The binder covered a surface of strands and adjoining loops, bearing both hydrophobic and charged side chains, on a DUF2147 domain-containing protein from Xanthobacteraceae. All structures and effects were computed, with variants judged by interface scores and not by experiment.

Target sequence: MRGLSPLLAALATLPFLATASLAASPDAAGVWLTDDGEAAVEFKACPEGLCGTIVWLKTPLDEGQPAQDDNNPDASLRSRPLCGLPIVGGLRRNGDRLDGGWIYDPESGRRYQLVIRQHEREALDVTAYMGVEALGQTVAWHRAPAGQERCAPPAKAGR

Starting minibinder, 63 residues: MSLAAEFRDLHRRVIEKRGRSSLMFTPYYPELAARLERGGSLDPQEEKILRQAIAKYRRALAQ

Each variant was built on and compared with the incumbent, the best design up to that point. All substitutions were in the binder.

Y28F+K56A altered the binder's Tyr28, which lay in helix 2 against target Ser108 and Arg110, and Lys56, which formed salt bridges from helix 3 to target Asp36 and Glu107. Predicted affinity fell, and no reliable binding mode emerged. Losing the lysine's charge was a plausible cause, but the missing tyrosine hydroxyl could not be excluded.

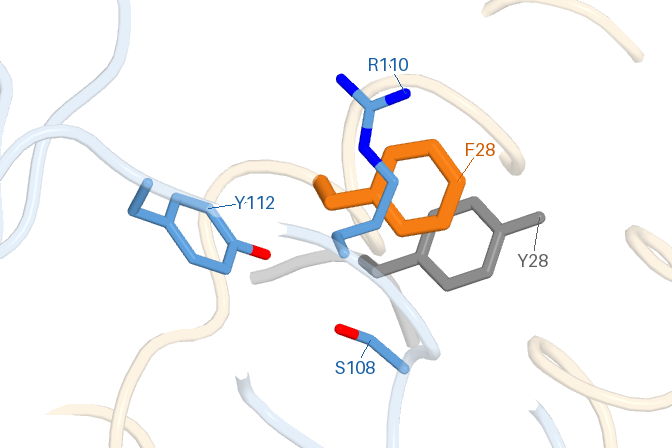
Y28F near target Ser108, Arg110 and Tyr112, with the old side chain gray, the new one orange and target residues blue. Dashes in these pictures mark polar contacts in a single prediction; only those that persist from model to model count as bonds in the text.

P27M replaced a proline in the loop between the binder's first two helices, where it only grazed target Tyr112 and Gln137. The modelled interaction got stronger, and this variant became the incumbent. Met27 packed against target Tyr112, Ala128, Gly136 and Gln137, suggesting that its long, flexible side chain filled a partly hydrophobic surface that proline had left uncovered.

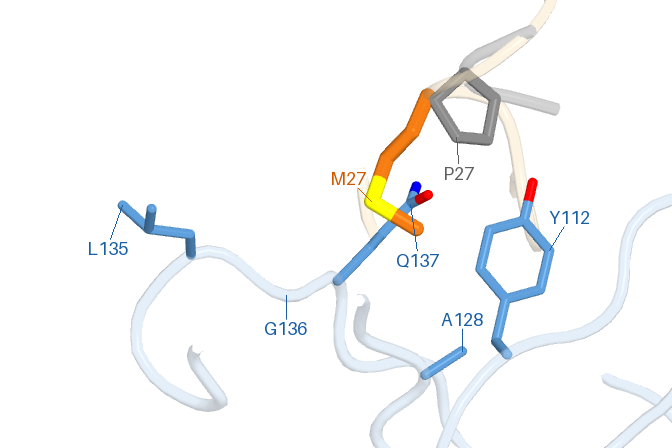
P27M with target Tyr112, Ala128, Gly136 and Gln137.

S22R+Y28F+K56A changed the binder's loop residue Ser22, which lightly touched target Asp35 and Asp36, together with Tyr28, resting on target Arg110, and Lys56, paired with target Asp36 and Glu107. It scored far below the incumbent and could not be placed with confidence. An arginine near the aspartates evidently did not make up for the other two substitutions, and may have added to the cost.

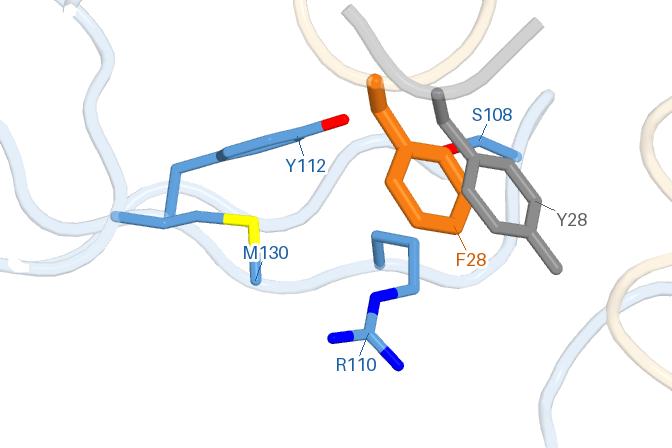
Y28F beside target Ser108, Arg110, Tyr112 and Met130.

In L23F+M24V+Q52L, the binder residues replaced were Leu23, whose backbone hydrogen-bonded to target Gln137; Met24, which packed on target Trp141; and Gln52 of helix 3, hydrogen-bonded to target Asn71. Predicted affinity fell sharply, leaving no dependable pose. Leucine cannot reproduce glutamine's side-chain hydrogen bond and valine lacks methionine's reach, but the individual effects were unresolved.

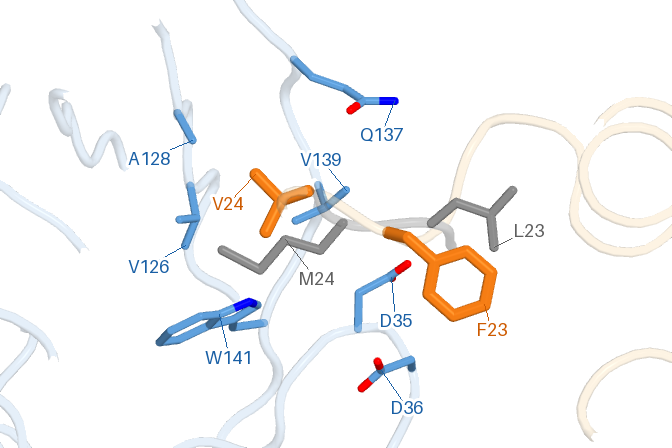
L23F and M24V among target Asp35, Asp36, Gln137, Val139 and Trp141.

I49A shortened a helix 3 side chain that packed against target Asn71 and Ser108. This single substitution was predicted to destabilize the complex severely, and the binder's position became uncertain. Isoleucine probably supplied the bulk needed to span these two target loops, showing that nonpolar packing can matter even against polar residues.

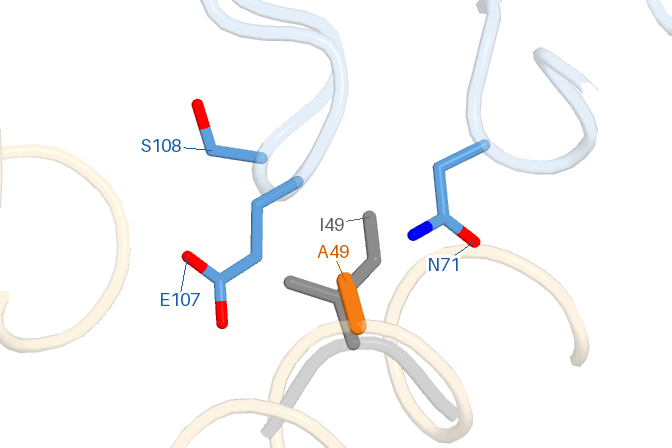
I49A with target Asn71, Glu107 and Ser108.

S21T+K48E involved the binder's Ser21, a loop residue just brushing target Asp35 and Thr138 to Ala140, and Lys48, which made a salt bridge to target Asp70 and a hydrogen bond to Asn71. The modelled interaction got much weaker, with no convincing arrangement of the chains. Placing a carboxylate opposite Asp70 was the likelier cause, although it was not tested alone.

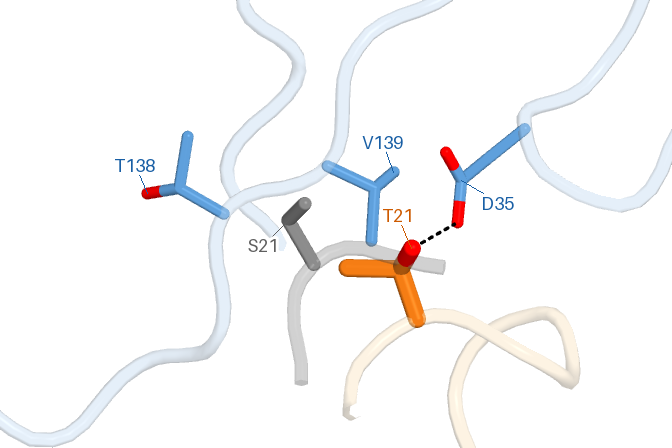
S21T near target Asp35, Thr138 and Val139.

L23K+Q52F replaced the binder's Leu23 and Gln52, the hydrogen-bond partners of target Gln137 (through the leucine backbone) and Asn71, respectively. The variant scored far below the incumbent and yielded no trustworthy pose. Phenylalanine, like leucine before it, offered Asn71 no polar partner, but position 23 had changed on both occasions and may have contributed.

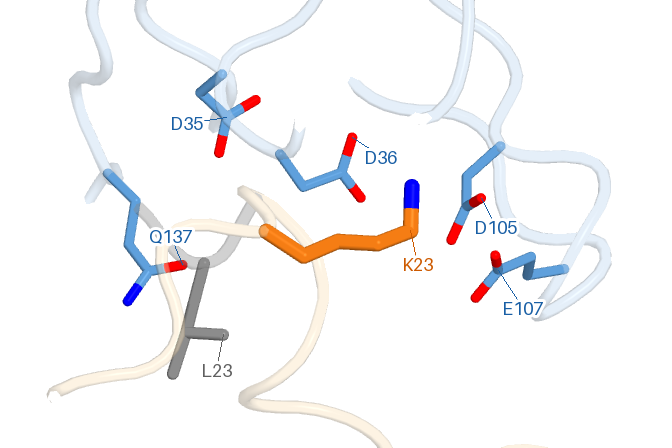
L23K with target Asp35, Asp36, Asp105, Glu107 and Gln137.

Y29M+K56R exchanged the binder's Tyr29, which lay in helix 2 against target Ser108, and Lys56, which bridged target Asp36 and Glu107. Predicted affinity rose, and both substitutions were carried forward. Met29 contacted target Glu107 as well as Ser108, while Arg56 packed on Glu107 without the former salt bridges. Elsewhere, the binder's Arg18 and Arg20 gained hydrogen bonds to the backbone of target Asp36 and Asp35, respectively, and Met24 left target Trp141. The benefit may have come from this wider adjustment and could not be assigned to either substitution.

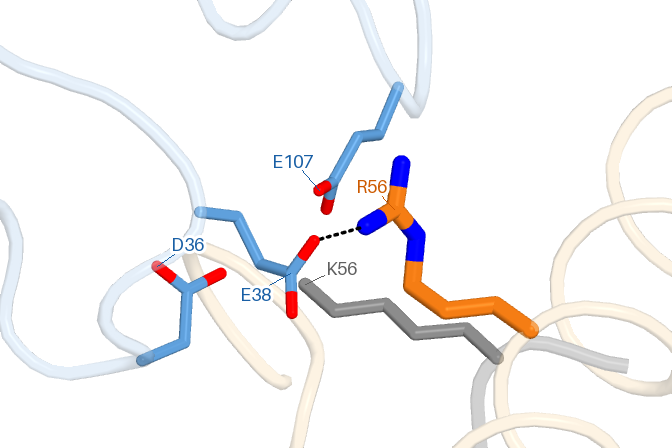
K56R facing target Asp36, Glu38 and Glu107.

T26S+A34S altered the binder's loop residue Thr26, hydrogen-bonded to target Gln137 through both backbone and side chain, and Ala34 of helix 2, which had no persistent target contact. The pair was predicted to destabilize the complex. Ser26 kept the hydrogen bonds and Ser34 stayed clear of the target, but the binder's Phe25 lost its packing on Gln137, hinting at a less well-seated loop.

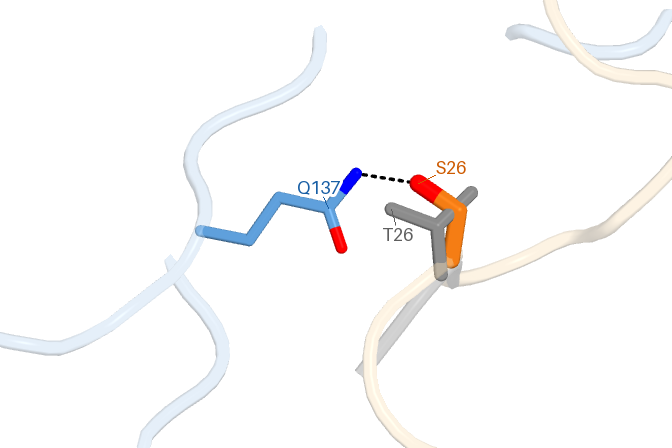
T26S beside target Gln137.

M24W+R56M replaced the binder's Met24, which now packed on target Asp105 and made backbone hydrogen bonds to Asp36 and Glu107, and Arg56, which rested on Glu107. Predicted affinity fell steeply. Trp24 touched a broader patch, including target Ile87 and Pro106, and Met56 still met Glu107. However, the binder's Met24 and Arg18 hydrogen bonds to Asp36 disappeared, as did the contact of Met29 with Glu107. The large indole may have displaced its neighbors, or removing a positive charge from this acidic region may have been costly.

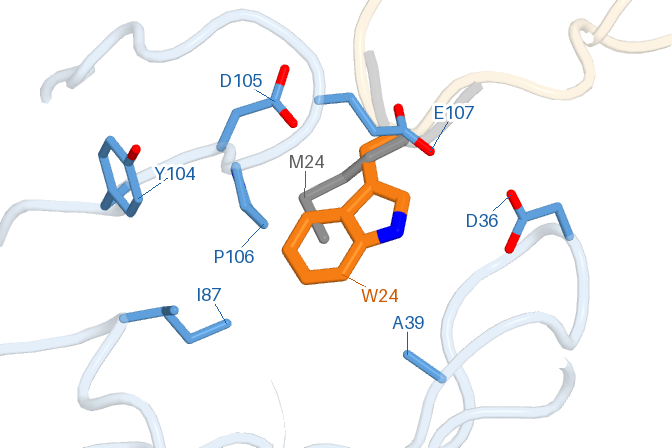
M24W among target Asp36, Ile87, Asp105, Pro106 and Glu107.

T26S was next made alone, removing a methyl group from the threonine that hydrogen-bonded to target Gln137. It scored below the incumbent. The hydrogen bonds again survived, so the contacts did not explain the loss; threonine's branched side chain may have helped hold the loop in shape.

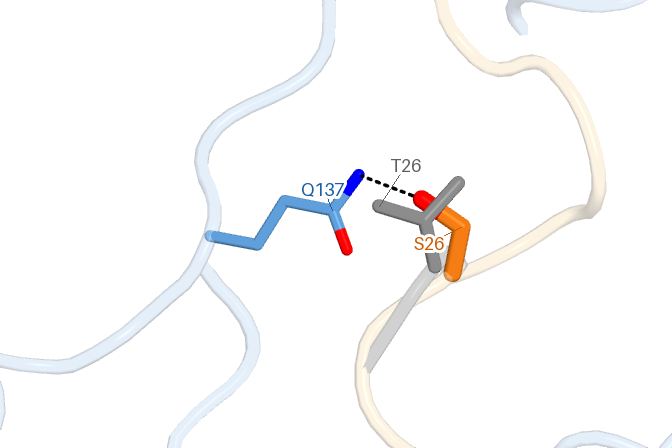
T26S with target Gln137.

M24H+F25M changed the binder's Met24, on target Asp105, and Phe25, which packed against target Ile103, Asp105, Tyr112, Ala128 and Gln137. The modelled interaction got weaker. His24 lay against Asp105 and Glu107 without the former backbone hydrogen bonds, and Met25 made no lasting contact. The loop rearranged, with the binder's Leu23 reaching target Ala128 and Thr26 losing its backbone bond to Gln137. The phenyl ring had probably anchored this segment, although the histidine may have shared responsibility.

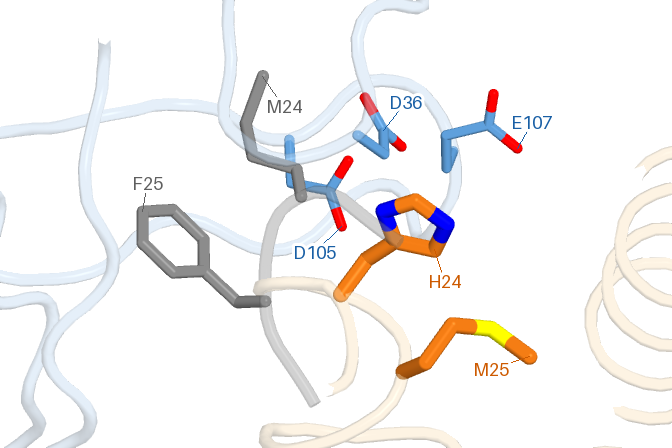
M24H and F25M near target Asp36, Asp105 and Glu107, with the old binder superposed on the new pose.

R18N+M29Y+A34S replaced the binder's Arg18 in helix 1, hydrogen-bonded to the backbone of target Asp36; Met29, against target Glu107 and Ser108; and Ala34, away from the interface. The combination was predicted to stabilize the complex and became the incumbent. Neither Asn18 nor Ser34 held a target contact, and the restored Tyr29 only skimmed target Asp105, Glu107 and Ser108. The binder's Met24, however, gained packing on target Ile103 and Trp141. Better burial of this methionine could account for the gain, though no single substitution could be credited.

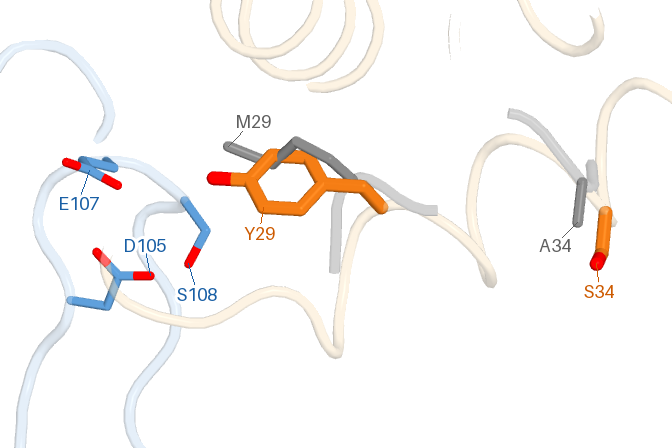
M29Y and A34S, shown with target Asp105, Glu107 and Ser108.

R56K exchanged an arginine that by now formed salt bridges with target Glu38 and Glu107. Predicted affinity was essentially unchanged, and Arg56 was retained. Lysine paired with target Asp36 and Glu107 and packed on Glu38, suggesting that this acidic cluster accepted either cation.

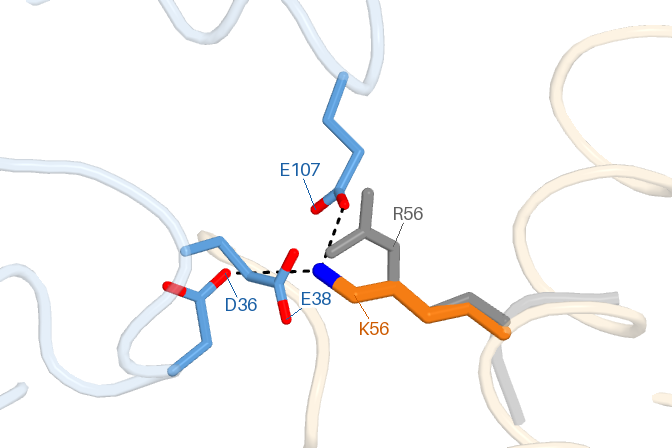
R56K opposite target Asp36, Glu38 and Glu107.

Y29T+R56E altered the binder's lightly engaged Tyr29, near target Asp105, Glu107 and Ser108, and Arg56, paired with Glu38 and Glu107. The variant scored far below the incumbent. Thr29 made no steady contact, Glu56 sat close to the like charge of target Glu38, and the binder's Met24 lost its packing on target Ile103 and Trp141. A new salt bridge from the binder's Arg20 to target Asp35 did not compensate. Repulsion was a likely cause, though the threonine's share was unknown.

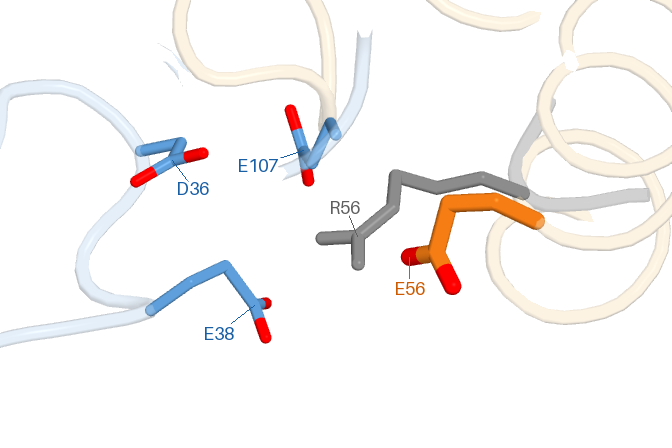
R56E with target Asp36, Glu38 and Glu107.

Q45D replaced a helix 3 glutamine that hydrogen-bonded to the backbone of target Asp70. The modelled interaction remained about as strong, and Gln45 was kept. Aspartate formed a salt bridge with target Arg78 instead, apparently trading one polar contact for another of similar value.

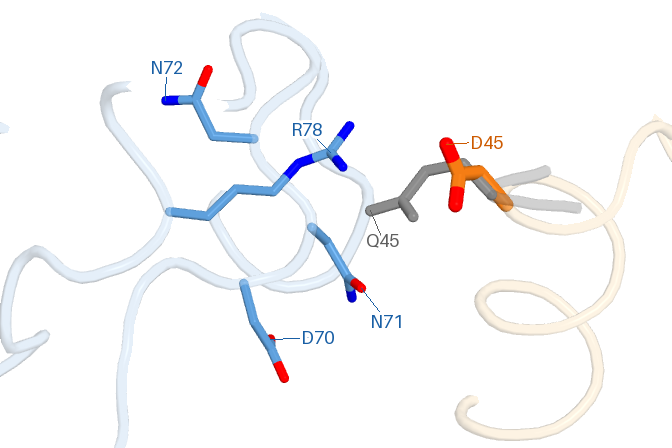
Q45D among target Asp70, Asn71, Asn72 and Arg78.

The best design carried R18N+P27M+A34S+K56R. It scored far above the starting binder, and its interface was predicted with confidence.

Final sequence: MSLAAEFRDLHRRVIEKNGRSSLMFTMYYPELASRLERGGSLDPQEEKILRQAIARYRRALAQ

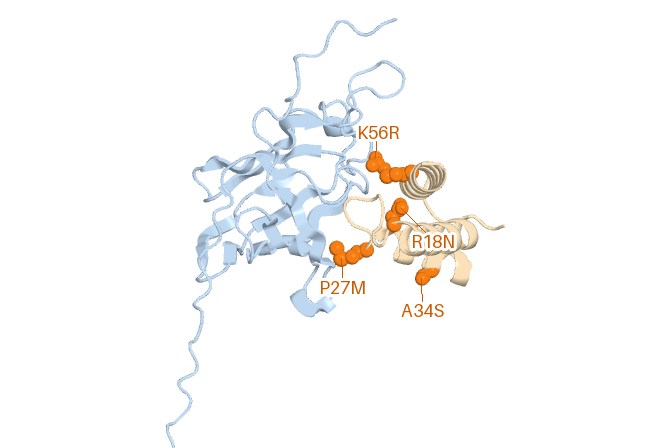
The final complex, with the target pale blue, the binder pale orange and side chains that differ from the start as orange spheres.

Overall, the predictions favored a binder loop that laid hydrophobic side chains across the target's strands: Met24 on target Ile103 and Trp141, aromatic Phe25 on Ile103, Tyr112 and Ala128, and a long nonpolar residue, Met27, on Tyr112 and Ala128. Between them, threonine was preferred to serine at position 26, opposite target Gln137. The binder's Tyr28 covered target Ser108 and Arg110. On helix 3, the predictions favored bulky Ile49 between target Asn71 and Ser108, positive Lys48 at Asp70, polar Gln52 at Asn71, and either lysine or arginine at position 56, facing the acidic cluster around Glu107. Position 45 tolerated glutamine or aspartate.

The clearest changes to avoid were truncating Ile49 and removing the methyl of Thr26. Acidic residues at binder positions 48 or 56, uncharged ones at 56, nonpolar ones at 52 and replacements of Met24, Phe25 or Tyr28 also accompanied lower predicted affinity, but were only examined in combinations.